Mutating a nanobody against bacterial ribose-5-phosphate isomerase

The starting design was a 124-residue nanobody (VHH) that sat against a bacterial ribose-5-phosphate isomerase mainly through CDR3. All structures and outcomes here were computed, and no affinity was measured.

Target sequence: MGAKPRKRTTADAPVRHGHHHVYVIRLDGAVVSHKSFRDANPQHHLLKACVYVGMTGLTPEERFRQHKRGYKSGKYVQQYGERLLPHLYDRYNPMTYREAVLREKRLTAHLRSLGFGVWQN

Starting nanobody: QVQLQESGGGLVQAGGSLRLSCAASGRTDSILHMGWFRQAPGKEREFVAAVSVSYGITYYADSVKGRFTISRDNAKNTVFLQMNSLKPEDTAVYYCAGIPKSSDSPDDNYEVYWGKGTQVTVSS

Backbone model:
């Protein structure tokens, strides 16, 4: 029995496990009017955007719509949320719940190190 | 869209004071913050001070806290930078900056309207 070339299937490609997503929403800069936002962001570079970092078991798009209509909305997100910024998070998704919790914290810290103002719940 | 005109720069001895002004014209209702940046020779442009146009909240770089005061007139089209206890290290071109509301800005940054700059020289 001669050896056959092994067929590469989806099992051999990188597979992302889980159904959780991290996401980033750009906020209107007026959010800096709130002391709690400023206190959380002492290293915010004034020219860098303000953002909200979250995680969800939904798609980021579905979760953003929930925020904007007031359903379990993150602080500041209903009032100040403008749009998703996929280039800041697409490469991480999807994940397990545990991975998303950790990624949310690391992404927040990373964006702050780049000068962004960041809100997370 | 927004034009910014600085004035008040000049030469001053260390320990002295200057007051910079910046008048904004054009679409001034689109501005979120007004403020000042500075650039010394061979250095990158750095933040100095800003004020939120609608909320009056002030921001200062650590290097100028307690010496510089940013203020805005009641007409909200002009900001001032009172610079006291000036040091030779404050020597730079000072640029007025207008930061628009975010709906007009790129994803990762707020767009900035820059003035032409005014020279401040502090001699020892």
């Amino acid at each position: 029995m001669g050896a056959k070339p092994r067929k590469r299937t989806t099992a051999d490609a990188p597979v992302r496990h889980g159904h959780h997503h991290v996401y980033v929403i750009r906020l209107d800069g007026a959010v800096v009017s709130h002391k709690s936002f400023r206190d959380a962001n002492p290293q915010h570079h004034l020219l860098k955007a303000c953002v909200y970092v979250g995680m969800t078991g939904l798609t980021p798009e579905e979760r953003f719509r929930q925020h904007k209509r007031g359903y379990k909305s993150g602080k500041y997100v209903q009032q100040y949320g403008e749009r998703l910024l996929p280039h800041l998070y697409d490469r991480y998704n999807p994940m397990t719940y545990r991975e998303a919790v950790l990624r949310e914290k690391r992404l927040t810290a990373h964006l702050r190190s780049l000068g962004f103002g960041v809100w997370q719940n | 869209q927004v034009q910014l005109q600085e004035s008040g720069g000049g030469l001053v001895q260390a320990g002295g004071s200057l007051r910079l002004s910046c008048a904004a014209s054009g679409r001034t209702d689109s501005i979120l913050h007004m403020g000042w940046f500075r650039q010394a020779p061979g250095k990158e442009r750095e933040f100095v001070a800003a004020v939120s146009v609608s909320y009056g909240i002030t921001y200062y770089a650590d290097s100028v806290k307690g010496r510089f005061t940013i203020s805005r007139d009641n007409a909200k089209n002009t900001v001032f930078l009172q610079m006291n206890s000036l040091k030779p290290e404050d020597t730079a071109v000072y640029y007025c900056a207008g930061i628009p509301k975010s709906s007009d800005s790129p994803d990762d940054n707020y767009e900035v309207y820059w003035g032409k700059g005014t020279q401040v020289t502090v001699s020892s």

Numbering is sequential along each chain and follows no antibody scheme. The nanobody's His33, Phe47, Ile99 and Val112 gathered around a hydrophobic target loop at Leu46 and Leu47, while its Leu32, Tyr55 and Ile57 lay against helical target residues between Gly29 and Arg38. CDR3 also made polar contacts with target Arg26, Glu82, Arg83 and His87. Each mutant was built on the best design so far, called the template.

1. The predicted effect of N109L was to reduce target engagement relative to the template. Binder Asn109 had only grazed target Arg26, Leu47, Lys48 and Ala49, and the mutant could not be placed reliably. Such light contacts explained little, though asparagine may have supported the shape of CDR3.

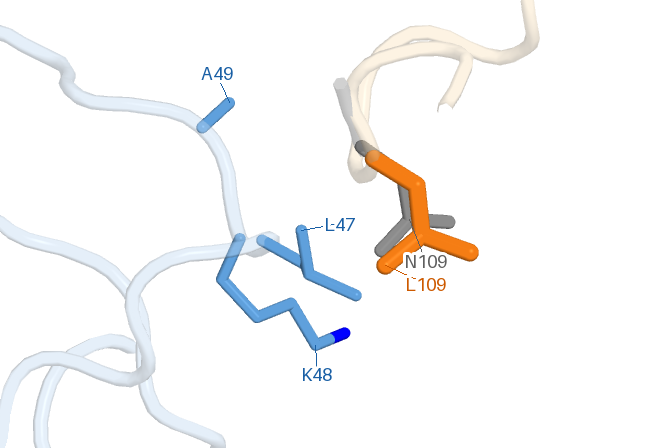
N109L beside target Leu47, Lys48 and Ala49, with the old side chain gray, the new one orange and target residues blue. Each close-up shows one of several predicted models, with close polar atoms joined by dashes; the discussion ignores those that don't recur across predictions.

2. Against the template, Y55L+D108L likely lost on predicted binding. Tyr55 in CDR2 had rested on target Ala30 and Ser33. Asp108 in CDR3 had paired backbones with target Ala49, hydrogen-bonded to His87 and touched Phe116. No dependable complex emerged, and this pair alone could not show which mutation was responsible.

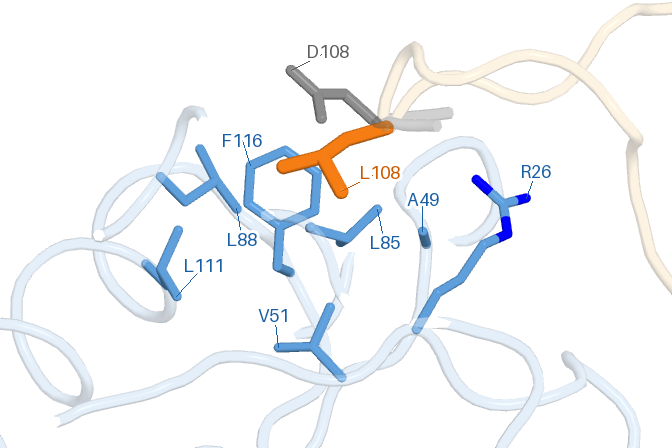
D108L with target Arg26, Ala49, Val51, Leu85, Leu88, Leu111 and Phe116.

3. The S52L+P100L mutant, modelled with the target, was seemingly a stronger binder and became the template. Neither original residue had made a lasting contact. Leu52 in CDR2 now reached target Val32, a natural hydrophobic partner, while Leu100 in CDR3 still had no stable contact. The added packing may have helped, as might freeing the backbone from proline, but the two were never separated.

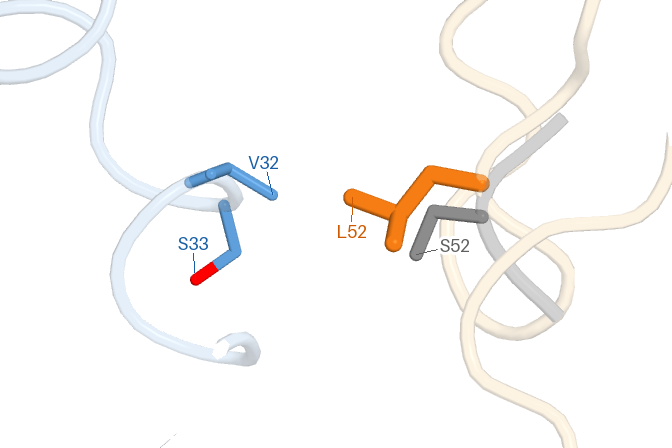
S52L with target Val32 and Ser33.

4. I'd call I99Y+D107Y a heavy loser for predicted binding. Binder Ile99 had nestled against target Leu46 and Leu47. Binder Asp107 had formed a salt bridge with target Arg83, bonded through its backbone to Arg26, and leaned on Leu85 and His87. The mutant had no trustworthy placement, perhaps because two bulky rings crowded the site while a charge pair disappeared.

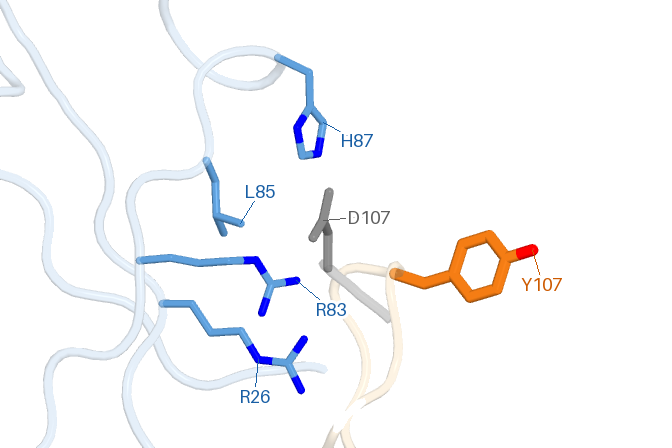
D107Y with target Arg26, Arg83, Leu85 and His87.

5. With D107I+V112L, computed target engagement fell far below the template's. Binder Val112 had only brushed target Leu47, whereas isoleucine at 107 could not replace the salt bridge to target Arg83. That made the lost aspartate my main suspect, although the paired mutations and an uncertain pose left it unproven.

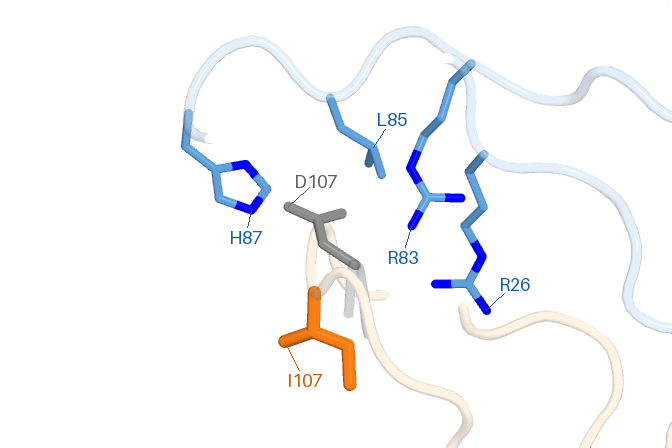
D107I with target Arg26, Arg83, Leu85 and His87.

6. Compared with the template, I99R+N109G likely lost on predicted binding by a wide margin. Arginine put a charge where binder Ile99 had met target Leu46 and Leu47, and glycine may have loosened CDR3 at the lightly contacting position 109. Either could have hurt, and the model offered no reliable arrangement to inspect.

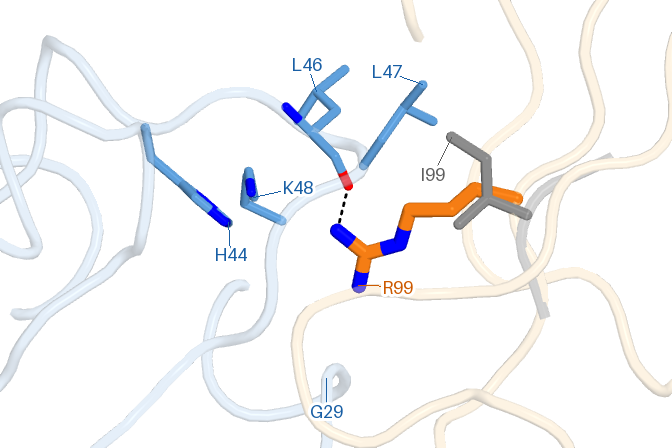
I99R with target Gly29, His44, Leu46, Leu47 and Lys48.

7. Modelled in the complex, L32Q+D108E appeared to be a weaker binder. Gln32 in CDR1 kept the contact with target Gly29 and added a hydrogen bond to Asp28. Binder Glu108 kept aspartate's partners, reached target Leu85 and gained salt bridges to Arg26 and Arg83. However, despite other small gains, binder Ser102, Ser105 and Pro106 lost their hydrogen bonds to target Glu82, Arg83 and Arg26, respectively. The longer acid may have won its contacts by displacing the neighboring loop.

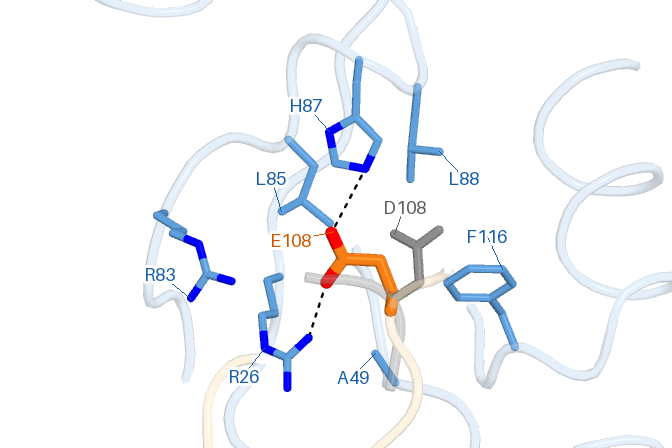
D108E with target Arg26, Ala49, Arg83, Leu85, His87, Leu88 and Phe116.

8. I'd rate D108V a big loser for predicted binding. Valine could not reproduce aspartate's hydrogen bond to target His87, and its branching near the backbone may have disturbed the pairing with target Ala49. No convincing pose was found, but this single mutation showed that binder position 108 was sensitive on its own.

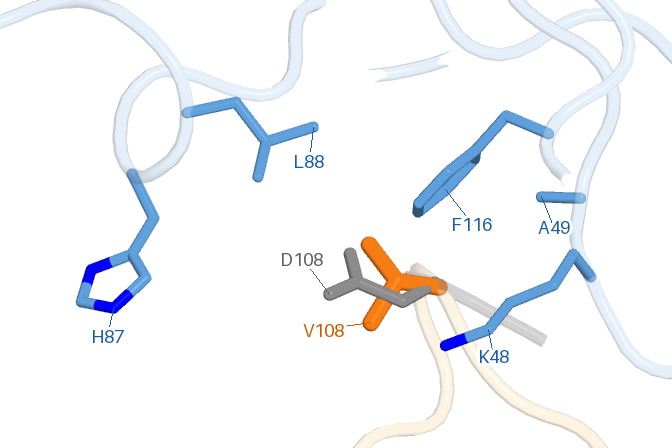
D108V with target Lys48, Ala49, His87, Leu88 and Phe116.

9. D108S reduced predicted engagement relative to the template. Serine held on to target Ala49 and Phe116 but lost His87. Nearby, binder Asp107 lost target Arg83 and Leu85, and binder Pro106 lost its bond to Arg26, although binder Ile57 picked up target Ser33. This suggested that Asp108 helped position its neighbors.

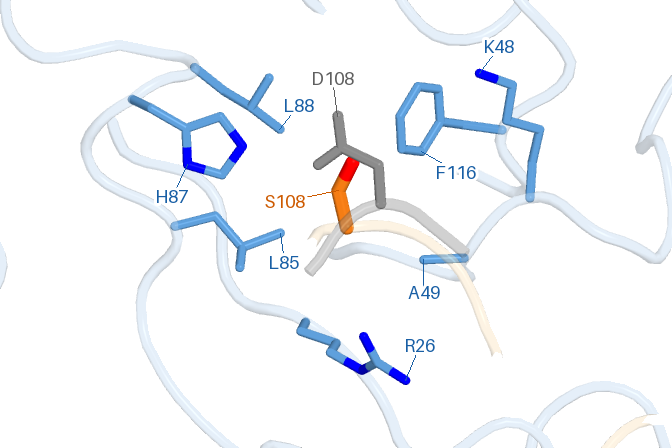
D108S with target Arg26, Lys48, Ala49, Leu85, His87, Leu88 and Phe116.

10. Against the template, P106D likely won on predicted binding by a wide margin, and it was carried forward. This CDR3 position kept its backbone hydrogen bond to target Arg26, while binder Ser105 lost its bond to target Arg83, so the contacts did not explain the gain. A more relaxed backbone, or extra negative charge in a loop facing two arginines, could have contributed.

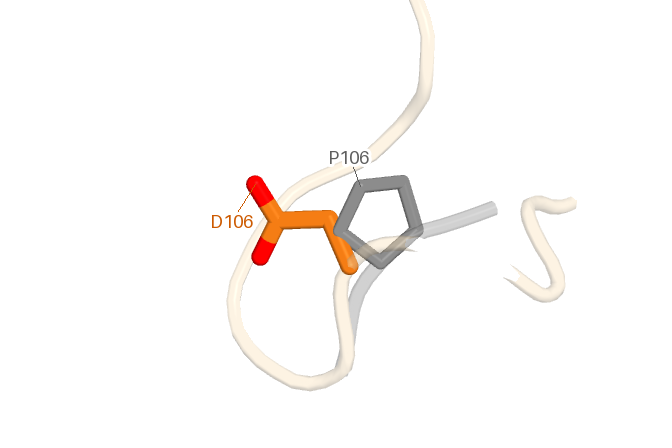
P106D, with no target residue near enough to be drawn.

11. The Y55L mutant was seemingly a stronger binder in the modelled complex and became the template. Leucine lay against target Ser33 just as tyrosine had, so the reason was not evident from contacts. In hindsight, this pointed toward D108L as the problem in mutant 2, although the template had since changed.

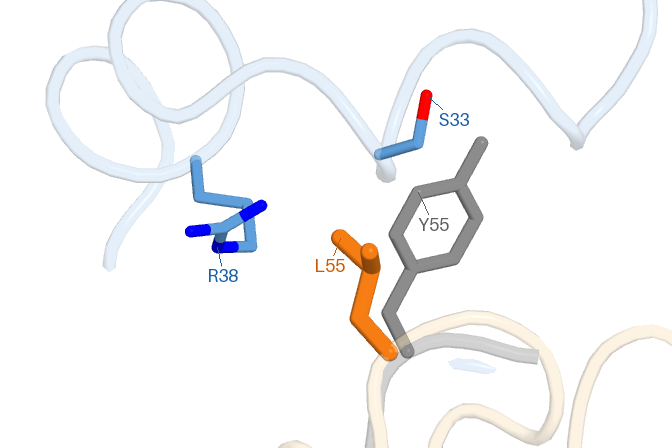
Y55L with target Ser33 and Arg38.

12. I'd call Y110L a winner for predicted binding, and it was kept. Tyr110 in CDR3 had touched target Arg26, Gly29, Lys48, Ala49 and Cys50 and hydrogen-bonded to the backbones of Leu27 and Cys50. Leucine retained only the backbone pairing with target Leu47 and now packed against that residue, which binder Val112 no longer did. The shorter contact list did not account for the improvement, though the large ring may have carried a cost in strain or desolvation.

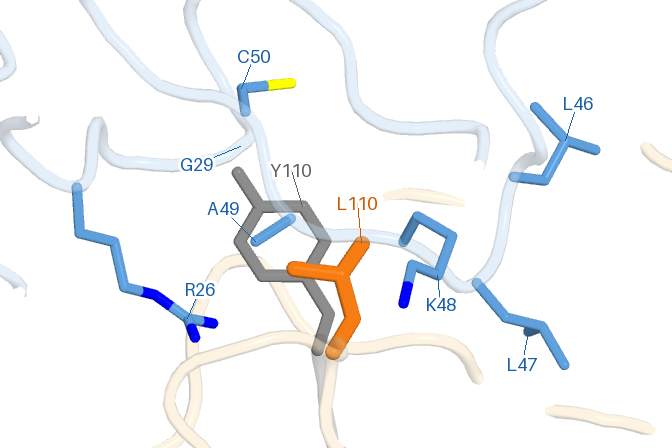
Y110L with target Arg26, Gly29 and Leu46 through Cys50.

13. The computed effect of D107S was lower target engagement than the template's. Serine preserved the backbone bond to target Arg26 but gave up the Arg83 salt bridge and the packing against Leu85 and His87. With the earlier tyrosine and isoleucine mutants, this suggested that the aspartate side chain itself mattered.

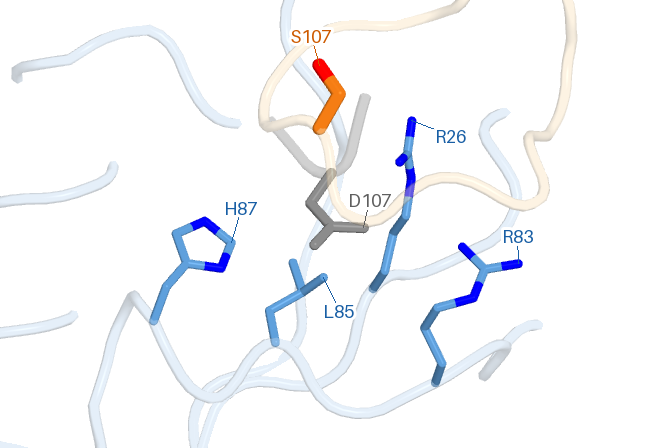
D107S with target Arg26, Arg83, Leu85 and His87.

14. K101S likely tied with the template on predicted binding and was not adopted. Both residues at this CDR3 position paired backbones with target Gly29. Serine added packing there and a hydrogen bond to target Asp28, while binder Tyr59 lost touch with target Leu46. These changes may have cancelled, or the backbone bond may have been what counted.

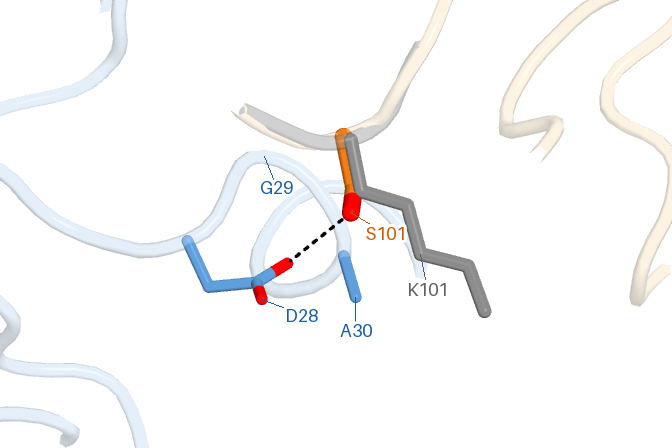
K101S with target Asp28, Gly29 and Ala30.

15. The D108Y+L110I mutant, modelled on the target, looked like a weaker binder. Both positions kept their backbone bonds. Binder Tyr108 stayed on target Phe116 but traded the His87 hydrogen bond for contact with Leu88. Binder Ile110 added target Ala49, and binder Val112 regained target Leu47. Losing Asp108 was the likelier cause given the other mutants there, but L110I was never tested alone.

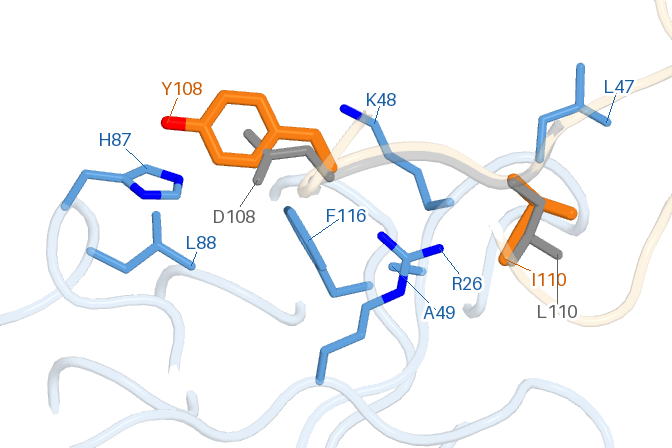
D108Y+L110I with target Arg26, Leu47, Lys48, Ala49, His87, Leu88 and Phe116.

The best design was mutant 12, carrying S52L+Y55L+P100L+P106D+Y110L. It was predicted to bind far better than the start, with a confidently modelled interface.

Final nanobody: QVQLQESGGGLVQAGGSLRLSCAASGRTDSILHMGWFRQAPGKEREFVAAVLVSLGITYYADSVKGRFTISRDNAKNTVFLQMNSLKPEDTAVYYCAGILKSSDSDDDNLEVYWGKGTQVTVSS

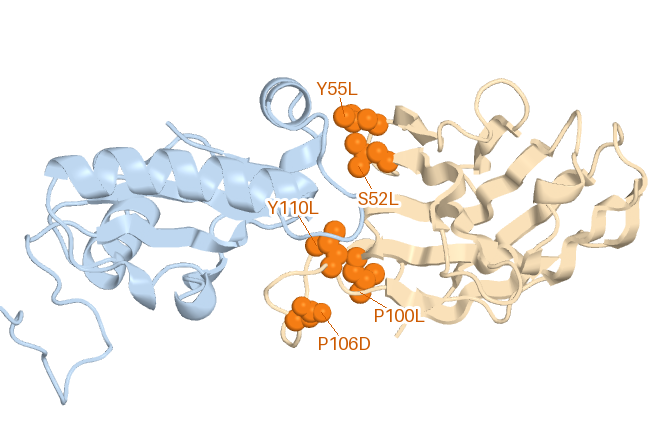
The final complex, with the target pale blue, the binder pale orange and side chains that differ from the start as orange spheres.

Above all, the predictions favored short acidic side chains at binder positions 106 to 108. Asp107 paired with target Arg83, Asp108 bonded to target His87 and Ala49, and Asp106 brought a large gain without a new contact. Around them, they favored a hydrophobic surface: binder Phe37, Phe47, Tyr59, Ile99 and Leu110 covered target Leu46 and Leu47, while binder Leu32, Leu52, Leu55 and Ile57 met the helical patch. Leucine was preferred to tyrosine at 55 and 110, and position 101 accepted lysine or serine.

The main thing to avoid was replacing binder Asp107 or Asp108, since every mutant that did so fared worse, even one with glutamate at 108. Leucine at 109 was also disfavored, as were mutants with tyrosine or arginine at 99, though those each carried a second mutation. Extra contacts alone were a poor guide to predicted binding.